The target is an acyl carrier protein from Burkholderiales, or possibly one domain of it.

Target sequence: MRPRLFREDQQLLALAALRVDDSICEFAREFDCRKVDTWIIRAVYEQLQMRLRHLHPAFPVRADDRLKEDLFLDDDDLEMDLVHEIEERTGRSLKDFSANPCRGKVVTVSDLVLFFQAQPKAESAT

Its site centers on a helical stretch bearing Gln10 and the nonpolar Leu13, Ala16, Ala17 and Leu18. A loop follows with Val20 and the acidic Asp21 and Asp22, while Leu55, His56 and Pro57 lie along one side.

The starting design, an 85-residue minibinder with three helices, served as the first running best: QQQQQQQQEQNQLEEFAQLFEQYSQEDGGEFFLELLKDFLRKRHEEMEQQMEGMSPSEQYELRKSQRANTFSDFSRLFEERRRQQ

Modelled complex:
Amino acid sequence: MRPRLFREDQQLLALAALRVDDSICEFAREFDCRKVDTWIIRAVYEQLQMRLRHLHPAFPVRADDRLKEDLFLDDDDLEMDLVHEIEERTGRSLKDFSANPCRGKVVTVSDLVLFFQAQPKAESAT
Amino acid sequence: QQQQQQQQEQNQLEEFAQLFEQYSQEDGGEFFLELLKDFLRKRHEEMEQQMEGMSPSEQYELRKSQRANTFSDFSRLFEERRRQQ
């Protein structure tokens, strides 16, 4: 097991340097916007950047980044604030995901986008 | 041309890996990481300001140019600051 703190920061900063100022446009290009809501694409991208703000003000996230293995987000990161902020911003409810075909298969950032795309919109305007 | 861009990125990644390895042994890489983090933050802020008045095409060309120069610019800054310590 490697020292987690230094190796994770080194790897993430190397990715940021390699991807200098990739924008949401490069990220969004990986999705078919006719099939995927651009508000979901934006919400996922920006909330992941918020989680990585300790390293970079606008970390250049890519769609094929693995949430745990490349971005080092653990289950607490994914279950606490990240997904609830995405739910709030997109209106895609997390109340029931038993019928979601992506359930249990979310590995990459693109998987997370597609997971939310498959969630029903909240019907109540309360 | 996509193969040329991928080859450039792989070469830059290998050069970063060599720099990380060389200098991470001295203090666990703390000086290197702090300097790299500050460098990338400042570059991002400078690019954000430059791009405010640019078209999407001009922004793309700026990002492409900055990406090509980031490793050499950082290496030069790092060597200068290391000598001053």
């Amino acid at each position: 097991m490697r020292p987690r703190l230094f190796r994770e920061d080194q790897q993430l900063l190397a990715l940021a340097a390699l991807r200098v100022d990739d924008s949401i446009c490069e990220f969004a290009r990986e999705f078919d916007c006719r099939k995927v809501d651009t508000w979901i694409i934006r919400a996922v991208y920006e909330q992941l950047q918020m989680r990585l703000r300790h390293l970079h003000p606008a970390f250049p996230v890519r769609a094929d980044d693995r949430l745990k293995e490349d971005l080092f987000l653990d289950d607490d990161d994914l279950e606490m604030d990240l997904v609830h902020e995405i739910e709030e911003r997109t209106g895609r409810s997390l109340k029931d995901f038993s019928a979601n075909p992506c359930r249990g298969k979310v590995v990459t950032v693109s998987d997370l986008v597609l997971f939310f795309q498959a969630q029903p919109k909240a019907e109540s305007a309360t | 041309q996509q193969q040329q861009q991928q080859q450039q990125e792989q070469n830059q990644l290998e050069e970063f890996a060599q720099l990380f390895e060389q200098y991470s042994q001295e203090d666990g890489g703390e000086f290197f990481l702090e300097l790299l983090k500050d460098f990338l933050r400042k570059r991002h802020e400078e690019m954000e300001q430059q791009m405010e008045g640019m078209s999407p095409s001009e922004q793309y060309e700026l990002r492409k140019s900055q990406r090509a120069n980031t490793f050499s610019d950082f290496s030069r800054l790092f060597e200068e600051r290391r000598r001053q310590q």

None of these binders was made or assayed, so every structure and outcome is computed rather than measured.

## Candidate 1

Introducing Gly28Asp/Leu40Tyr into the binder sharply decreased its predicted affinity, leaving no reliable model of the complex. The binder's Gly28 sat in a loop without lasting target contact, whereas Leu40, in helix 2, had rested on the target's Ala16 and Ala17. Tyrosine may have been too bulky there, although losing a flexible glycine could also have hurt.

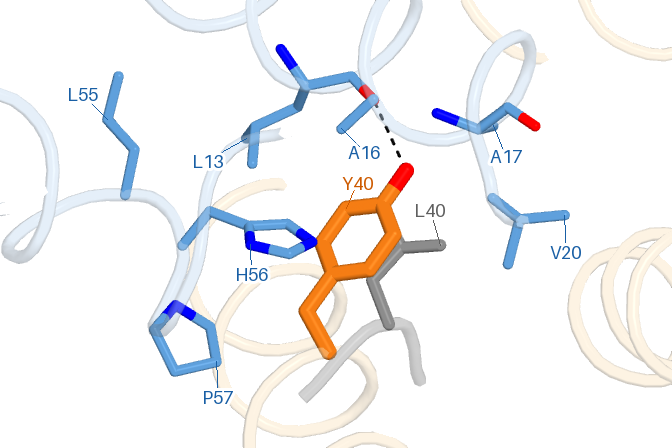
Leu40Tyr near the target's Leu13, Ala16 and Ala17, with the old side chain gray, the new one orange and target residues blue. Only one of the repeated predictions is pictured each time, with dashes for its possible hydrogen bonds; only those that persist from model to model count as bonds in the text.

## Candidate 2

Phe16His/Arg63Ala seemed to diminish modelled affinity greatly, and the binder found no dependable placement. Its Phe16, in helix 1, had covered the target's Ala17, and its Arg63, in helix 3, had hydrogen-bonded to the backbone of the target's Asp21. Histidine is more polar than phenylalanine and alanine cannot make that bond, so either change could have been responsible.

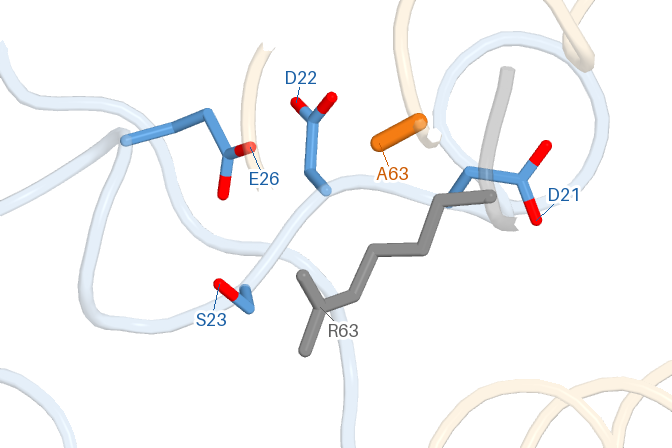
Arg63Ala beside the target's Asp21, Asp22 and Glu26.

## Candidate 3

Predicted binding after Lys37Ser/Gln66Glu deteriorated severely, with no convincing complex. The binder's Lys37 had lain against the target's Leu13 and Leu55, a reach that serine lacks. Its Gln66 had only grazed the target's Val20, but glutamate there added negative charge near an acidic loop and may have contributed.

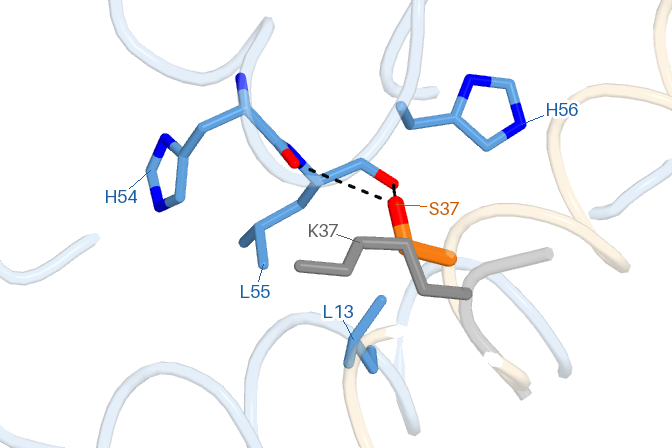
Lys37Ser with the target's Leu13 and Leu55.

## Candidate 4

Computed affinity following Glu9Ile/Phe16Tyr turned out lower. In binder helix 1, Ile9 still brushed the target's Leu18 but no longer its Arg62, and Tyr16 kept phenylalanine's contact with the target's Ala17. The binder's Leu40 traded the target's Ala16 for Leu13. These modest shifts gave no clear explanation, though a hydroxyl may be awkward on a nonpolar patch.

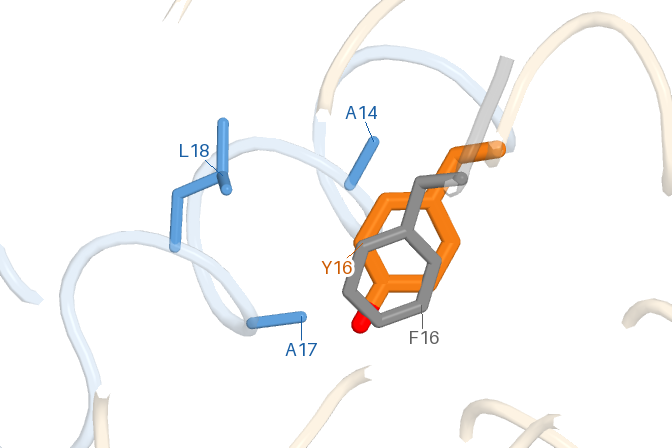
Phe16Tyr near the target's Ala14, Ala17 and Leu18.

## Candidate 5

Introducing Gln6Glu/His44Trp/Ala68Glu left predicted affinity essentially unchanged. Binder positions 6 and 68 stayed clear of the target. In helix 2, Trp44 retained histidine's contacts with the target's His56 and Pro57 and reached Ala58, but gave up a hydrogen bond to Asp21. The gain and loss may have cancelled.

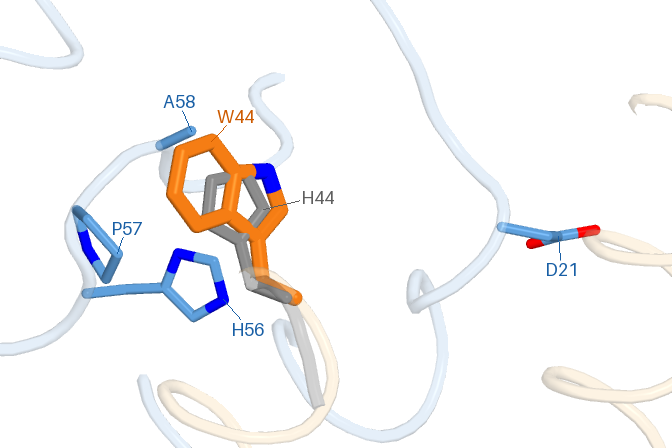
His44Trp among the target's Asp21, His56, Pro57 and Ala58.

## Candidate 6

His44Trp/Arg81Lys seemed to leave modelled affinity intact. The binder's Trp44 made the same exchange as before, and position 81 lay away from the interface. Its Arg67 lost a salt bridge to the target's Asp22 but came to lean on Asp21. With no clear gain, the starting design remained the running best.

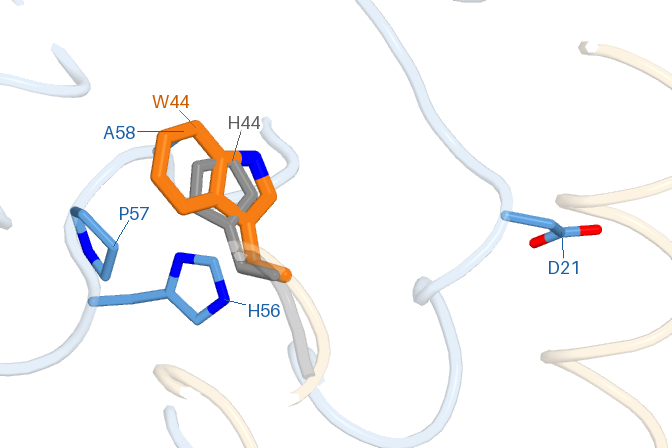
His44Trp with the target's Asp21, His56, Pro57 and Ala58.

## Candidate 7

Predicted binding after Arg43Asn/Met47Val/Thr70Val improved, making this the running best. In binder helix 2, Asn43 merely skimmed the target's Val20, where arginine had packed, and Val47 lost methionine's contact with the target's Asp21. In helix 3, Val70 stayed on the target's Val20 but left Ala17. Replacing threonine's hydroxyl with a methyl plausibly suited that nonpolar neighbor, though no substitution was isolated.

Elsewhere, the binder's Arg63 gained a hydrogen bond to the target's Ser23. Its Arg67 moved away from the like-charged target Arg62 while losing the salt bridge to Asp22.

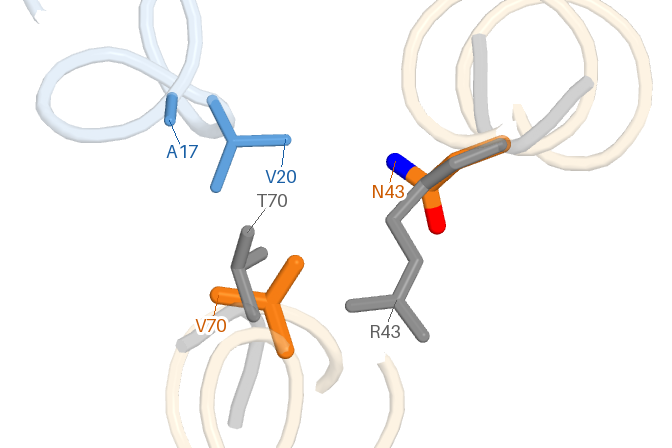
Thr70Val and Arg43Asn near the target's Ala17 and Val20.

## Candidate 8

Computed affinity following Glu9Asn/Glu46Gln turned out higher, and both substitutions joined the running best. Neither binder position held a lasting contact before or after, so contacts did not explain the gain. Removing two negative charges may have eased the approach to a site bearing acidic residues.

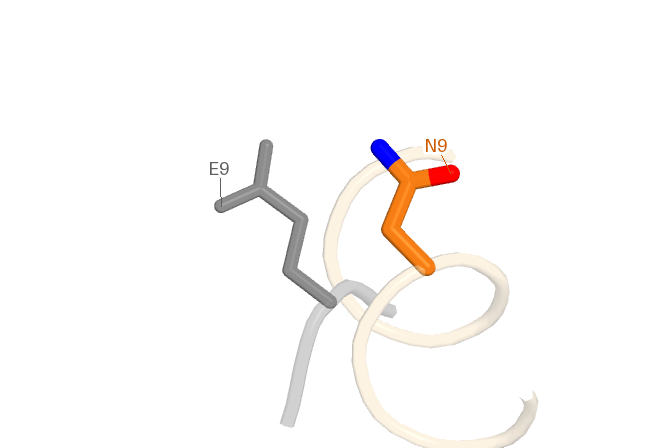
Glu9Asn, with the old binder laid onto the new pose and no target residue close enough to draw.

## Candidate 9

Introducing Glu26Ala/Tyr60Ala/Arg63Lys decreased the binder's predicted affinity. Its own Glu26 had made no lasting contact, and its Tyr60 had only brushed the target's Glu26. Arg63, however, had hydrogen-bonded to the target's Asp21 backbone and Ser23 and formed a salt bridge with the target's Glu26. Lys63 merely rested on Asp21, suggesting that charge alone could not replace arginine's branched hydrogen-bonding group.

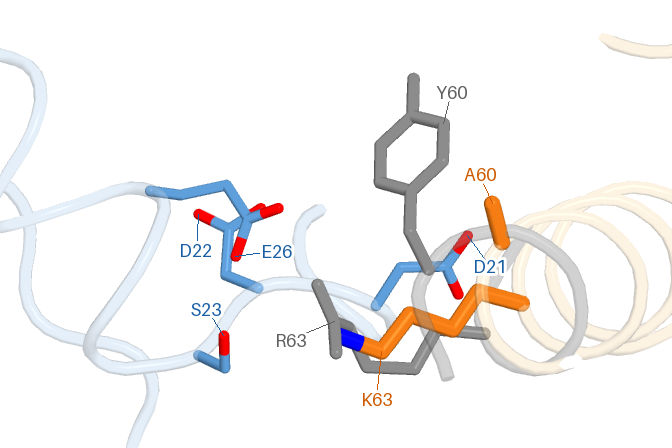
Arg63Lys and Tyr60Ala near the target's Asp21, Ser23 and Glu26.

## Candidate 10

His44Trp/Val47Met seemed to diminish modelled affinity markedly. The binder's Trp44 again added the target's Ala58 to its contacts, the restored Met47 made no lasting contact, and the binder's Ser24 lost its hydrogen bond to the target's Gln10. These residues had coexisted without penalty in candidates 5 and 6, so the drop probably depended on the surrounding sequence.

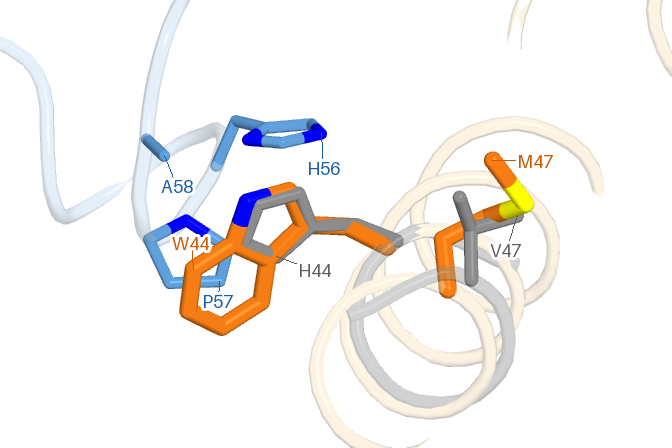
His44Trp and Val47Met near the target's His56, Pro57 and Ala58.

## Candidate 11

Predicted binding after Leu13Met/Glu30Ile/Arg67Tyr deteriorated steeply, and no trustworthy pose emerged. The binder's Leu13 had lightly touched the target's Leu18, and its Glu30 had lain against the target's Met1 and Phe6. Its Arg67 had by now formed a hydrogen bond to the target's Leu18 backbone and a salt bridge to Asp21. Uncharged tyrosine could not supply that bridge, a plausible but unproven cause.

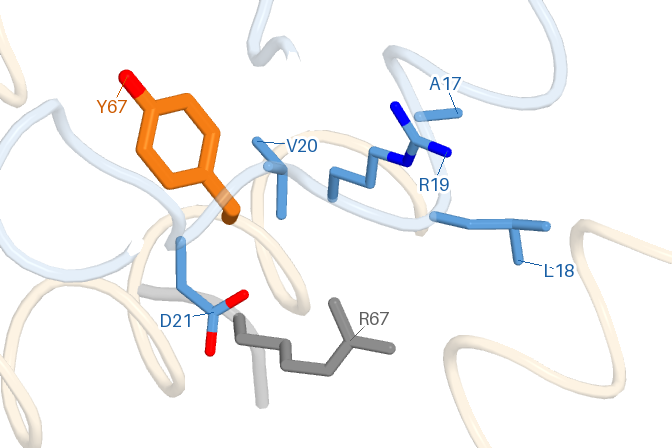
Arg67Tyr, laid onto the earlier design's pose, beside the target's Leu18, Val20 and Asp21.

## Candidate 12

Computed affinity following His44Trp/Val70Thr turned out far lower, with the binder's placement uncertain. Its His44 had sat against the target's His56 and Pro57, and its Val70 against the target's Val20. Threonine returned a polar group to a nonpolar contact, but it had accompanied Trp44 harmlessly before, again pointing to context.

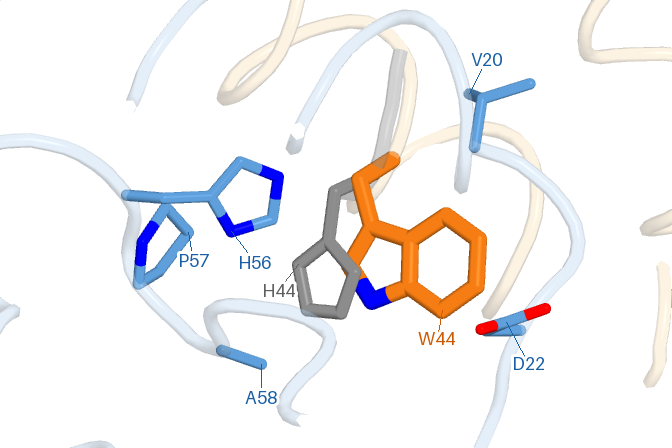
His44Trp, laid onto the earlier design's pose, near the target's His56, Pro57 and Ala58.

## Candidate 13

Introducing Leu33Ile/Leu40Met greatly decreased predicted affinity and left no credible complex. In binder helix 2, Leu33 had met the target's Phe6, Gln10 and Leu13, and Leu40 its Ala16 and Ala17. Both replacements were hydrophobic, so shape was the likelier problem: isoleucine branches earlier and methionine reaches farther.

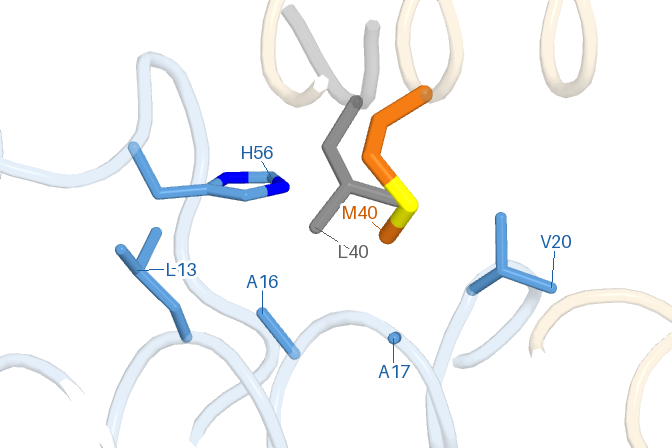
Leu40Met facing the target's Leu13, Ala16 and Ala17.

## Candidate 14

His44Trp/Arg67Lys seemed to diminish modelled affinity severely, and no pose could be trusted. Lysine kept the charge of the binder's Arg67 but may have been unable to engage both the target's Leu18 backbone and Asp21. Trp44, replacing the histidine against the target's His56 and Pro57, could equally have been at fault.

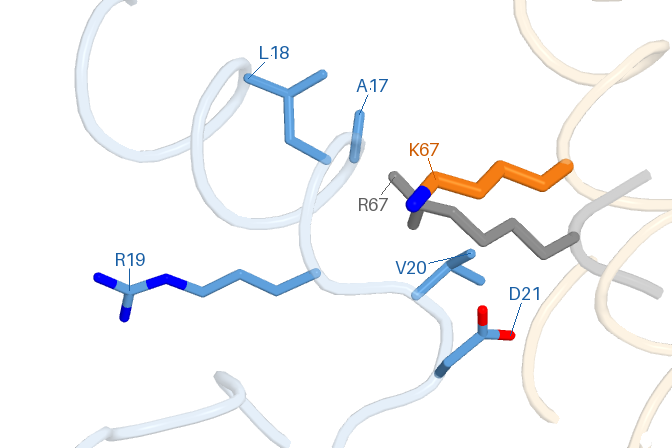
Arg67Lys beside the target's Leu18, Val20 and Asp21.

## Candidate 15

Predicted binding after Phe20Trp/Glu30Leu deteriorated sharply, leaving the complex poorly defined. The binder's Phe20 had fitted against the target's Gln10 and Ala14, where a larger ring may have lacked room. Binder position 30, beside the target's Met1 and Phe6, turned hydrophobic as in candidate 11, so losing its glutamate may also have mattered.

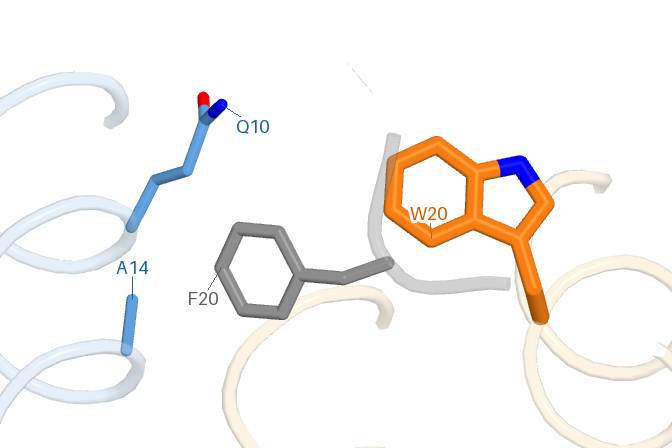
Phe20Trp, laid onto the earlier design's pose, with the target's Gln10 and Ala14.

## Candidate 16

Computed affinity following Leu33Val/Leu40Val turned out higher, giving a new running best. The binder's Val33 kept the target's Phe6 and Gln10 and exchanged Leu13 for Asp9, while Val40 still covered the target's Ala16 and Ala17.

The pose shifted. The binder's Gln12 met the target's Leu18, and its Leu13 met the target's Ala14 and Leu15, although some contacts made by its Phe16, Phe20 and Ser24 were lost. Shorter side chains on helix 2 may have let helix 1 settle differently, but neither valine was tried alone.

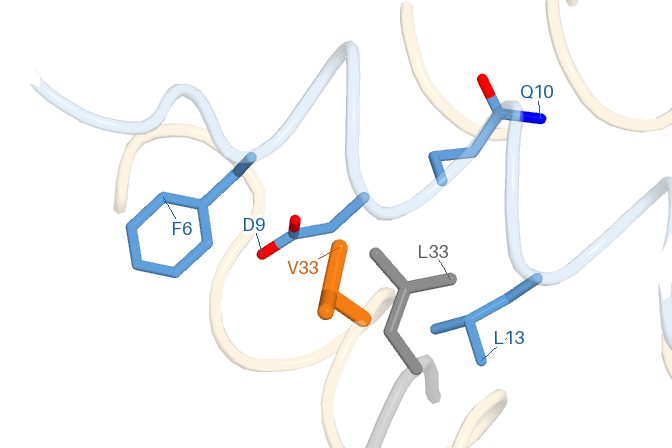
Leu33Val among the target's Phe6, Asp9, Gln10 and Leu13.

## Candidate 17

Introducing Ala17Ile/Arg67His decreased predicted affinity drastically, with no reliable pose. The binder's Ala17 had only grazed the target's Gln10. Its Arg67 had bonded to the target's Leu18 backbone and, in the shifted pose, paired with Asp22. Histidine, shorter and mostly neutral, probably could not do both.

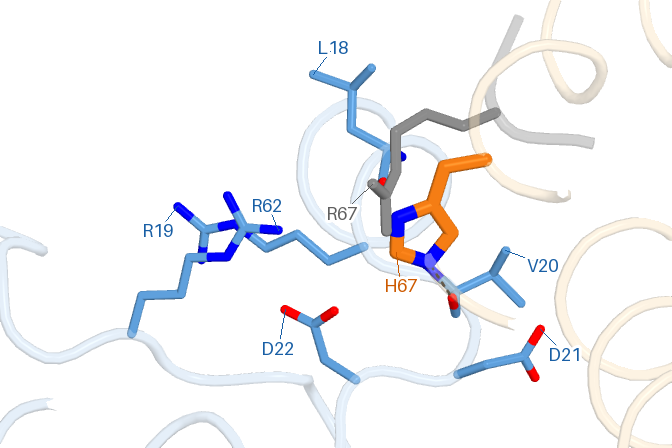
Arg67His near the target's Leu18, Asp22 and Arg62.

## Candidate 18

Ala17Ile/Ser24Lys seemed to diminish modelled affinity. The binder's Ile17 gained a contact with the target's Gln11, loop position 24 stayed clear of the target, and the binder's Met51 lost touch with the target's Asp21. The added bulk may have nudged the binder out of place. This milder loss suggested that Arg67His had contributed to the preceding one.

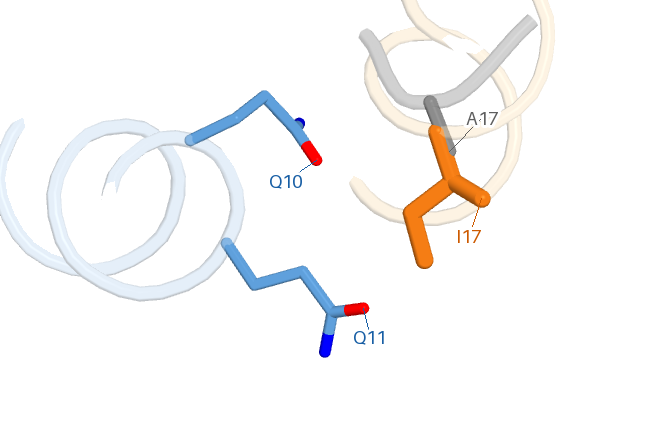
Ala17Ile beside the target's Gln10 and Gln11.

## Candidate 19

Predicted binding after Val33Leu/Leu36Ala deteriorated greatly, without a dependable complex. The binder's Leu36 had pressed on the target's Leu13, and alanine likely left a gap there. Leucine at binder position 33 had been tolerated earlier, but it may no longer have fitted against the target's Phe6, Asp9 and Gln10.

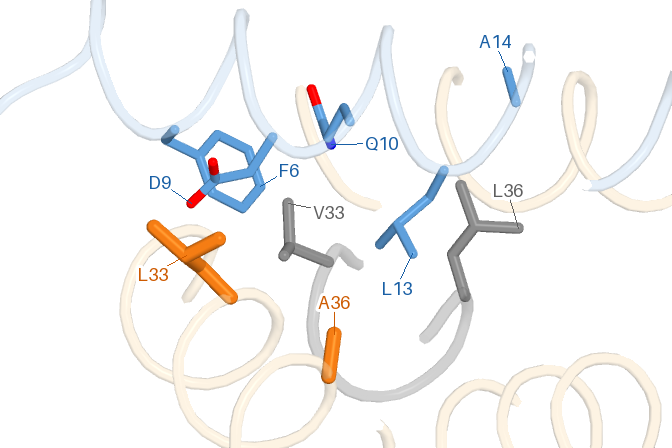
Val33Leu and Leu36Ala near the target's Phe6, Gln10 and Leu13.

## The final design

Candidate 16 was the overall best, with a confidently modelled interface and far better predicted binding than the start. It carried Glu9Asn/Leu33Val/Leu40Val/Arg43Asn/Glu46Gln/Met47Val/Thr70Val.

Final sequence: QQQQQQQQNQNQLEEFAQLFEQYSQEDGGEFFVELLKDFVRKNHEQVEQQMEGMSPSEQYELRKSQRANVFSDFSRLFEERRRQQ

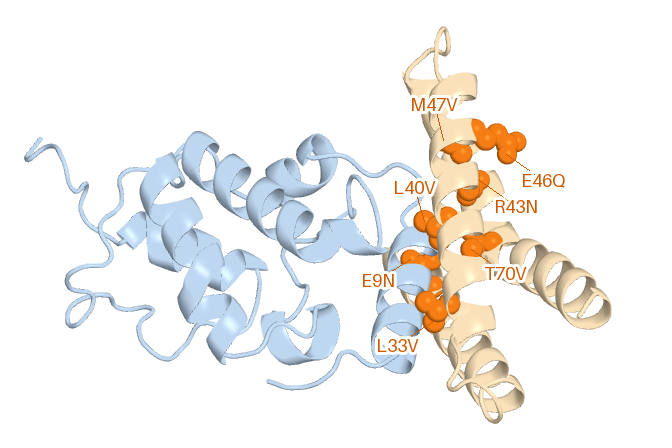
The final complex, with the target pale blue, the binder pale orange and side chains that differ from the start as orange spheres.

The predictions favored closely fitted nonpolar side chains over the target's helix. On the binder, that meant valines at 33 and 40 against the target's Phe6 and its Ala16 and Ala17, with Leu36 and the stem of Lys37 on the target's Leu13. The binder's Leu13, Phe16 and Phe20 extended this surface, and its Val70 finished against the target's Ala17 and Leu18.

At the acidic loop, the predictions favored arginine at binder positions 63 and 67, the first pairing with the target's Asp21 and Glu26, the second with Asp22 and the Leu18 backbone. Every candidate that replaced either fared worse, even with lysine. Neutral amides at binder positions 9 and 46 also appeared helpful.

They argued against bulkier residues at binder positions 17, 20 and 40, trimming Leu36 or Lys37, and making Glu30 hydrophobic, while tryptophan at 44 never brought a gain. Because substitutions always came in groups, these preferences were better supported as combinations than as rules for single positions.